Client: The target is a DUF4258 domain-containing protein from Candidatus Diapherotrites: MQTVCWTAHAQLRFAEKAAKYGINYGDIEMEVVRQKVRLREPGKDKFKTIFKVLNCFLTVVKVERKNLVHVLTLWESNENEVNKWRKTVK

The starting minibinder is: QSEEEEEEELERMDNAFLDNPPTPEQAERYFELRARRFRRFLRRLRAAGVSRKTLRAFTNNFRYMMRNFMRYVGGSSGLLRIFRRFFDA

Backbone model:
Amino acid sequence: MQTVCWTAHAQLRFAEKAAKYGINYGDIEMEVVRQKVRLREPGKDKFKTIFKVLNCFLTVVKVERKNLVHVLTLWESNENEVNKWRKTVK
Amino acid sequence: QSEEEEEEELERMDNAFLDNPPTPEQAERYFELRARRFRRFLRRLRAAGVSRKTLRAFTNNFRYMMRNFMRYVGGSSGLLRIFRRFFDA
């Protein structure tokens, strides 16, 4: 896992969260690579990852390719996603 | 070209580039559209009273994202020119 590229849509979603919570791009990129919680999604090498940054839980949908990850979208994690994170990360 | 048409073009490019690396010409067009879209976003935030410090942070984050894209596709003189005009003011 080397380069993380953001779609135009994902960049907009990130900018909304960065404005609201003071989250840096690098903080999210690090967690997307670390991917403590990694769930398979329908699609070719498509995954959901759930992580905590500062006091916010975020869910990212990404597509993995050779030496490249495309972040497709991002949102604040819902209660079920937060619970999955808590059960996995101890 | 209207804002809506640019948004539709960007969505098509984002989808296409998942499995088909962009050509240099596609990358230049894509970056130009991404930069214009981002500039419109900053104008809306400025109008909403977002601080200059916060707007600068958004610009730095966007710059980093586009450098990753340039790394992915390999730089060109045209793409570097657009990047510098937008970010190295």

How does it sit?

Consultant: Binder helix 3 lays Met65 against target Trp6, Gln11, Phe14 and Tyr25. From helices 1 and 2, Asp14, Arg34 and Arg37 hydrogen-bond to the target backbone at Trp6 or Ala8. All structures and verdicts on binding here are computed rather than measured.

Client: With that as the parent sequence, does R34K+F41L+F58Y impair binding?

Consultant: Yes, predicted binding is impaired. Binder Lys34 keeps its backbone bond and Tyr58 adds one to target Ala19, but the smaller Leu41 leaves target Leu12 and only grazes Ala15. That lost hydrophobic cover may outweigh the new bond.

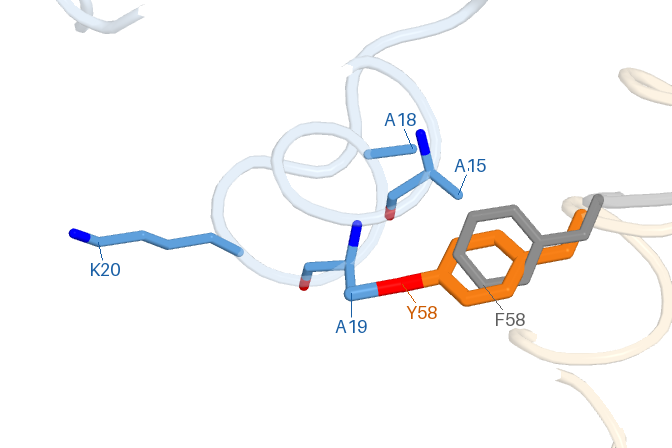
F58Y beside target Ala18 and Ala19, with the old side chain gray, the new orange and target residues blue. Dashes in these pictures mark polar contacts in a single prediction; the text follows the consensus of the predictions, so the two can differ.

Client: Would D14M+F17K tighten or loosen the grip?

Consultant: Loosen it greatly, in the prediction. The candidate has no reliable placement. Methionine cannot reproduce binder Asp14's hydrogen bond to target Ala8, though either mutation could be responsible.

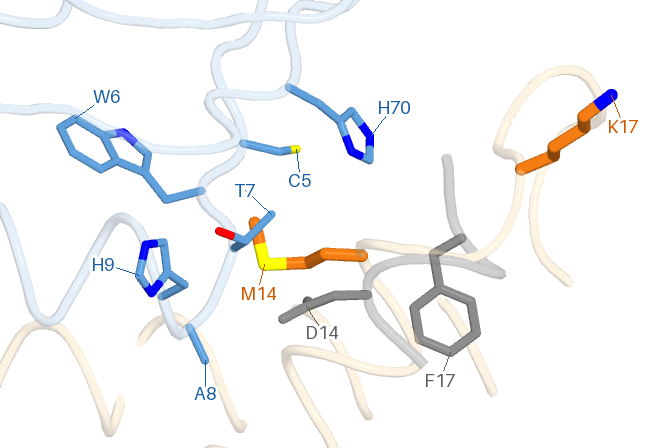
D14M+F17K near target Thr7, Ala8 and His70.

Client: Quick sanity check on F38W+N68Y: gain, loss, or wash?

Consultant: A predicted wash. Binder Trp38 reaches target Ala15, while Tyr68 gives up hydrogen bonds to target Val4, Tyr25 and Glu29. The effects may cancel, and the parent sequence stays.

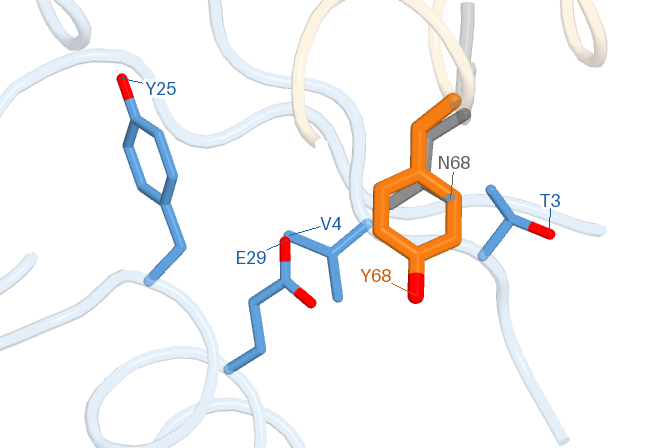
N68Y near target Thr3, Val4, Tyr25 and Glu29.

Client: Is D14T+Y64W likely to make the binder stickier?

Consultant: No, likely far less sticky, with no dependable modelled pose. The mutations replace the side chains bonding to target Ala8 and Glu29, and their effects cannot be separated.

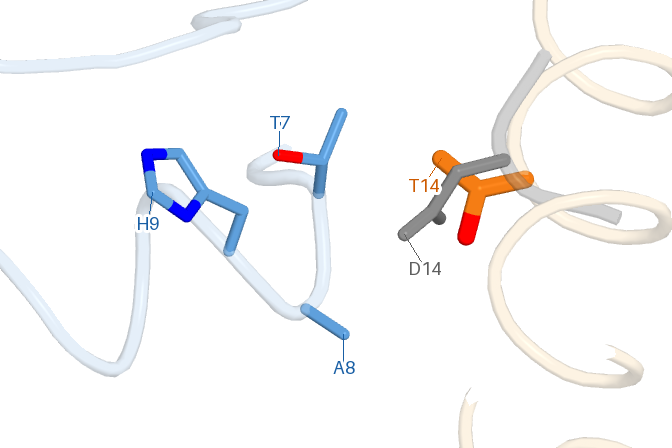
D14T laid onto the parent's pose, near target Thr7, Ala8 and His9.

Client: Does D14S+L18M+R37K impair binding?

Consultant: Yes, predicted binding falls sharply. Binder Met18 adds contact with target Val63, but Ser14 and Lys37 both lack the former bonds to target Ala8's backbone. Extra hydrophobic contact apparently cannot replace that anchoring.

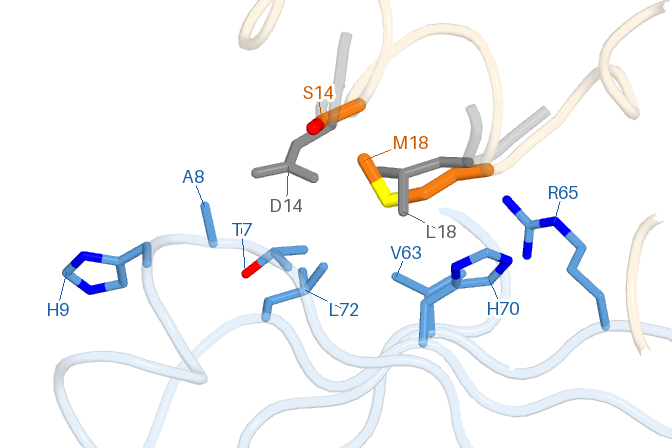
L18M+D14S near target Ala8, Val63, His70 and Leu72.

Client: Would D14V+Y30F+N61I tighten or loosen the grip?

Consultant: It is expected to loosen greatly. Hydrophobic side chains replace polar ones facing target Ala8 and Tyr25. Losing binder Asp14's bond is again a suspect, but the pose is too uncertain to tell.

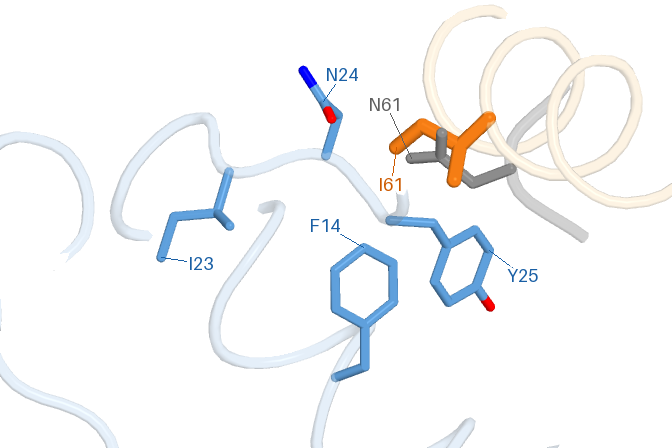
N61I near target Phe14, Ile23, Asn24 and Tyr25.

Client: And F62W+M65E: gain, loss, or wash?

Consultant: A large predicted loss, without a settled pose. Binder Glu65 would bury a charge among target Trp6, Phe14 and Tyr25, where methionine fits, and Trp62 might crowd target Gln11.

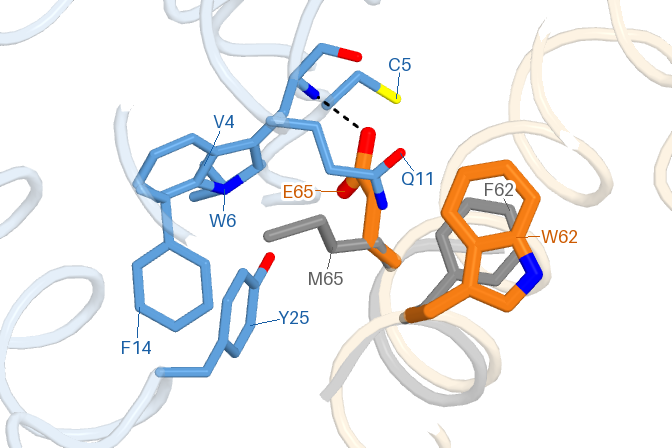
M65E+F62W near target Trp6, Gln11, Phe14 and Tyr25.

Client: Is D19G+F62P likely to make it stickier?

Consultant: No, it is predicted to be far less sticky, and its placement is unclear. Glycine removes binder Asp19's salt bridge to target Arg65, while proline may distort helix 3 where Phe62 meets target Gln11.

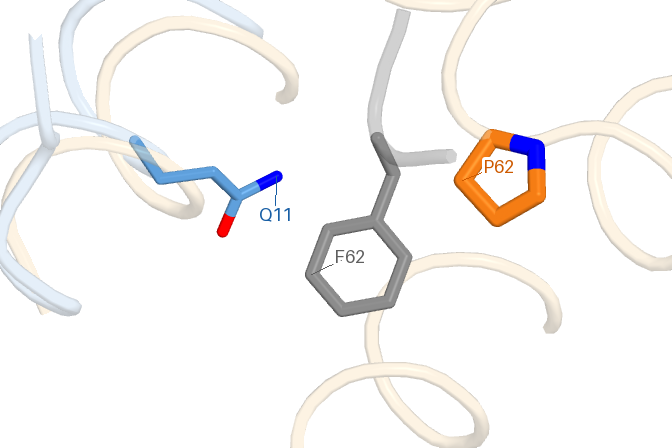
F62P laid onto the parent's pose, beside target Gln11.

Client: Does R34Y+F58Y+F69Y impair binding?

Consultant: Yes, computed binding weakens. Binder Tyr34 retains the bond to target Trp6, Tyr58 adds bonds to the target backbone at Ala18 and Ala19, and Tyr69 settles against target Cys5. These contacts do not explain the loss.

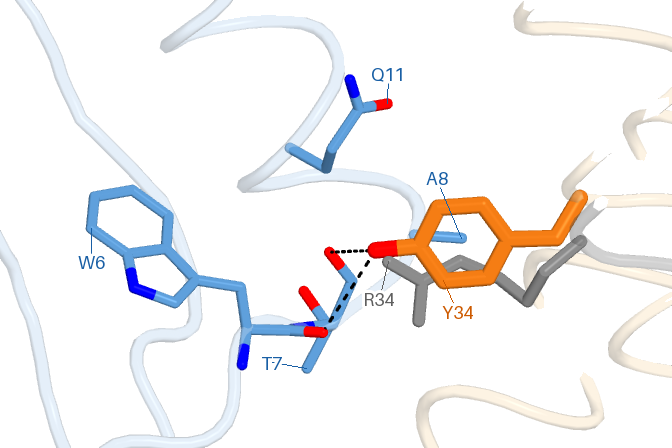
R34Y near target Trp6, Ala8 and Gln11.

Client: Would A57L+M65I tighten or loosen the grip?

Consultant: Tighten it, by prediction, so this becomes the parent sequence. Binder Leu57 reaches target Gly22, where alanine makes no lasting contact. Binder Ile65 keeps target Trp6, Gln11 and Phe14 but leaves Tyr25. Leucine's longer reach plausibly helps, though neither mutation is tested alone.

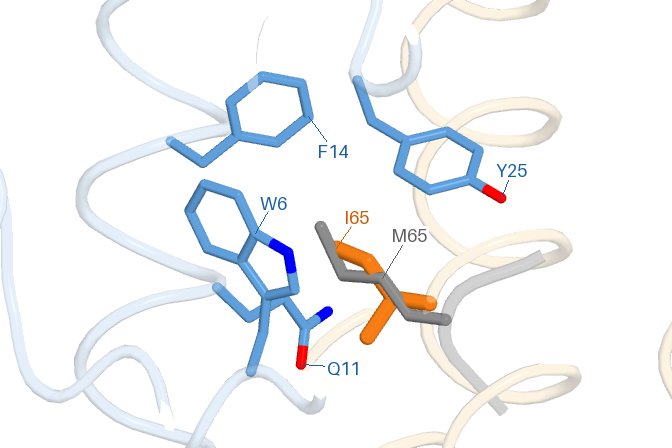
M65I near target Trp6, Gln11, Phe14 and Tyr25.

Client: Quick check on L18T+R34Y+T54S: gain, loss, or wash?

Consultant: A predicted loss. Binder Thr18 drops leucine's contact with target His70, and Ser54 no longer brushes target Ala19. Binder Tyr34 touches target Gln11 without arginine's hydrogen bond to it. Each could contribute.

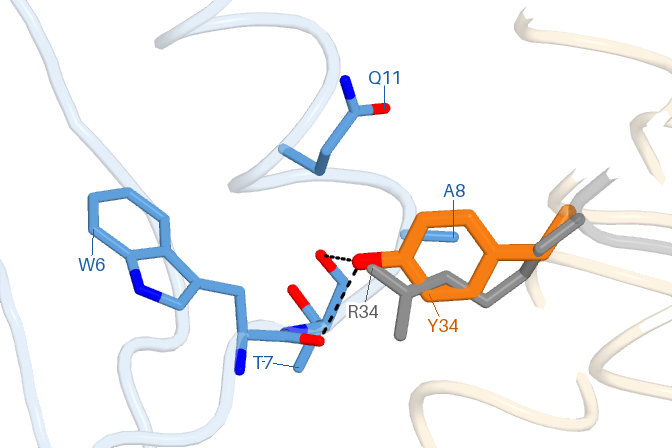
R34Y beside target Trp6, Thr7, Ala8 and Gln11.

Client: Is L18M+Y72F likely to make it stickier?

Consultant: No, it is modelled as far less sticky. Binder Met18 gains target Val63, and Phe72 keeps tyrosine's target neighbours Cys5, Leu68 and His70. Hydrogen bonds to target Ala8 and Glu29 disappear elsewhere, but the local contacts leave such a drop unexplained.

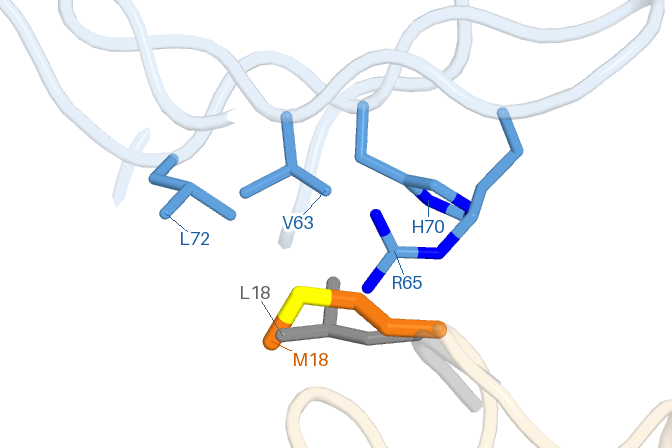
L18M near target Val63, Arg65, His70 and Leu72.

Client: Does R37Q+F58L+Y64F impair binding?

Consultant: No, predicted binding improves greatly, making this the parent sequence. Binder Leu58 covers target Ala18 as well as Ala15 and Ala19. Binder Gln37 releases target Ala8 but keeps Leu12, and binder Phe64 stays against target Tyr25. Binder Phe38, Phe41 and Thr54 also gain contacts, suggesting that the mutations together seat the target helix more snugly.

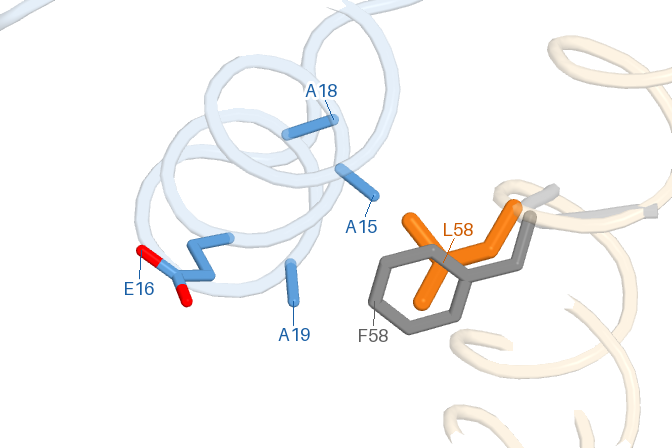
F58L near target Ala15, Ala18 and Ala19.

Client: Would R34S+N61F+N68Y tighten or loosen the grip?

Consultant: The prediction is much looser. Binder Ser34 loses the bond to target Trp6, Phe61 those to target Ile23 and Tyr25, and Tyr68 those to target Val4, Tyr25 and Glu29. Stripping this polar network, mostly aimed at backbone, probably accounts for it.

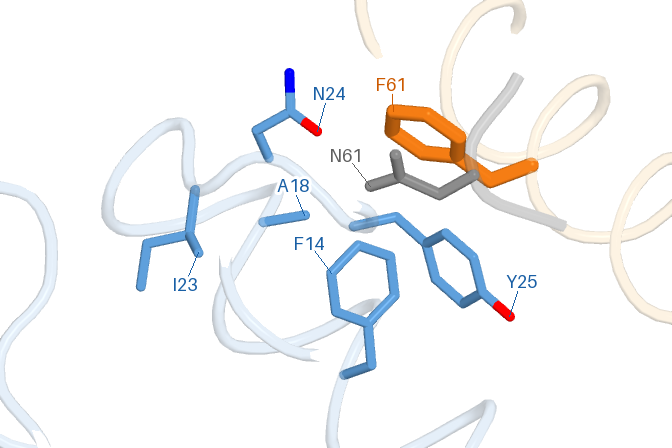
N61F near target Phe14, Ile23, Asn24 and Tyr25.

Client: L10D+L57F: gain, loss, or wash?

Consultant: A large computed loss, leaving no trustworthy pose. Binder Asp10 puts a charge where leucine meets target Ala8, and Phe57 may be too bulky for the target's Gly22 loop.

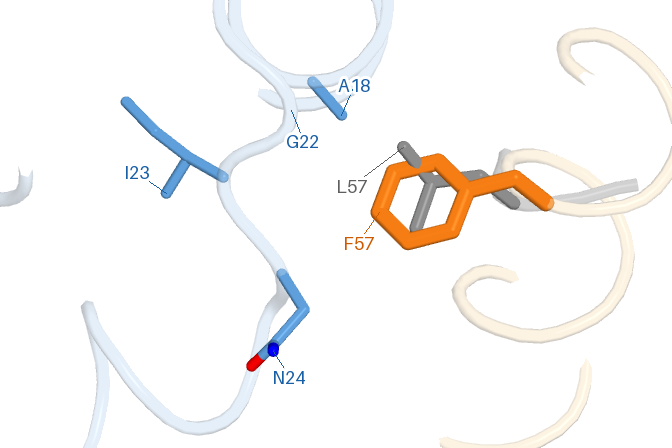
L57F near target Gly22, Ile23 and Asn24.

Client: Is L18I+F64A+I65M likely to make it stickier?

Consultant: No, predicted binding is about unchanged, so the parent sequence stays. Binder Ile18 still meets target His70, Ala64 still touches target Tyr25, and Met65 fills the same patch as isoleucine. The ring at binder position 64 seems dispensable here.

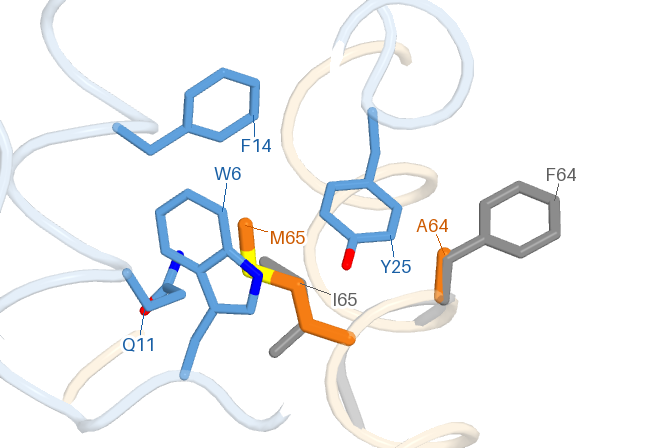
I65M+F64A near target Trp6, Gln11, Phe14 and Tyr25.

Client: Does L57E+F62G impair binding?

Consultant: Yes, modelled binding is impaired. Binder Glu57 abandons leucine's hold on target Gly22, Ile23 and Asn24, and Gly62 scarcely reaches target Gln11. Lost hydrophobic contact is a likely cause.

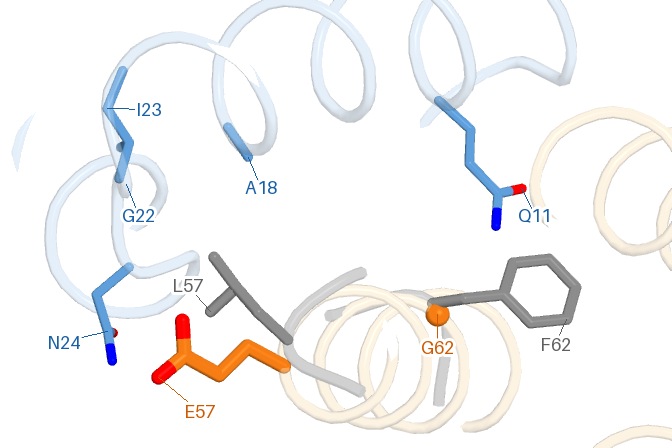
L57E+F62G near target Gln11, Gly22, Ile23 and Asn24.

Client: Would D14L+L57A tighten or loosen the grip?

Consultant: Loosen it greatly, by prediction, with no clear docking. Binder Leu14 cannot make aspartate's bond to target Ala8, and Ala57 shortens the reach toward target Gly22. The starting design docks with Ala57, so suspicion leans toward D14L.

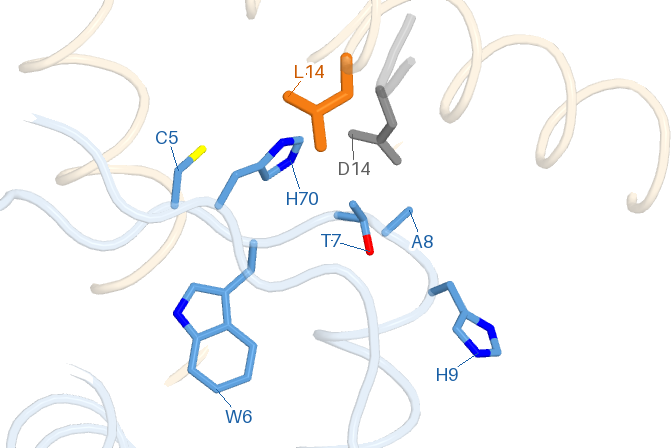
D14L near target Thr7, Ala8 and His9.

Client: Which design is best overall?

Consultant: The one carrying R37Q+A57L+F58L+Y64F+M65I, predicted to bind far better than the start, with a confidently modelled interface: QSEEEEEEELERMDNAFLDNPPTPEQAERYFELRARQFRRFLRRLRAAGVSRKTLRLLTNNFRFIMRNFMRYVGGSSGLLRIFRRFFDA

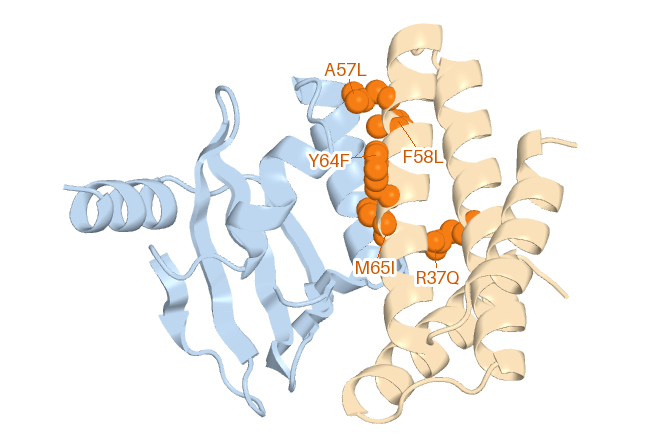
The final complex, with the target pale blue, the binder pale orange and side chains differing from the start as orange spheres.

Client: What does this target want from a binder?

Consultant: The predictions favor polar side chains that bond to its exposed backbone: binder Asp14 to target Ala8, Arg34 to target Trp6, and Asn61 to target Ile23 and Tyr25. Every candidate replacing Asp14 fares far worse, though always alongside other mutations.

They also favor moderately sized hydrophobic side chains on binder helix 3: leucine at 57 against the target's Gly22 loop, leucine at 58 over its helical alanines, and isoleucine or methionine at 65 in its aromatic patch. Binder Leu10, Phe41 and Phe62 support these, while position 64 looks tolerant.

They disfavor candidates with acidic residues at binder positions 10, 57 or 65, or with helix breakers at 62. Added contacts alone are no guarantee, since both candidates with binder Tyr58 gain hydrogen bonds yet lose predicted binding.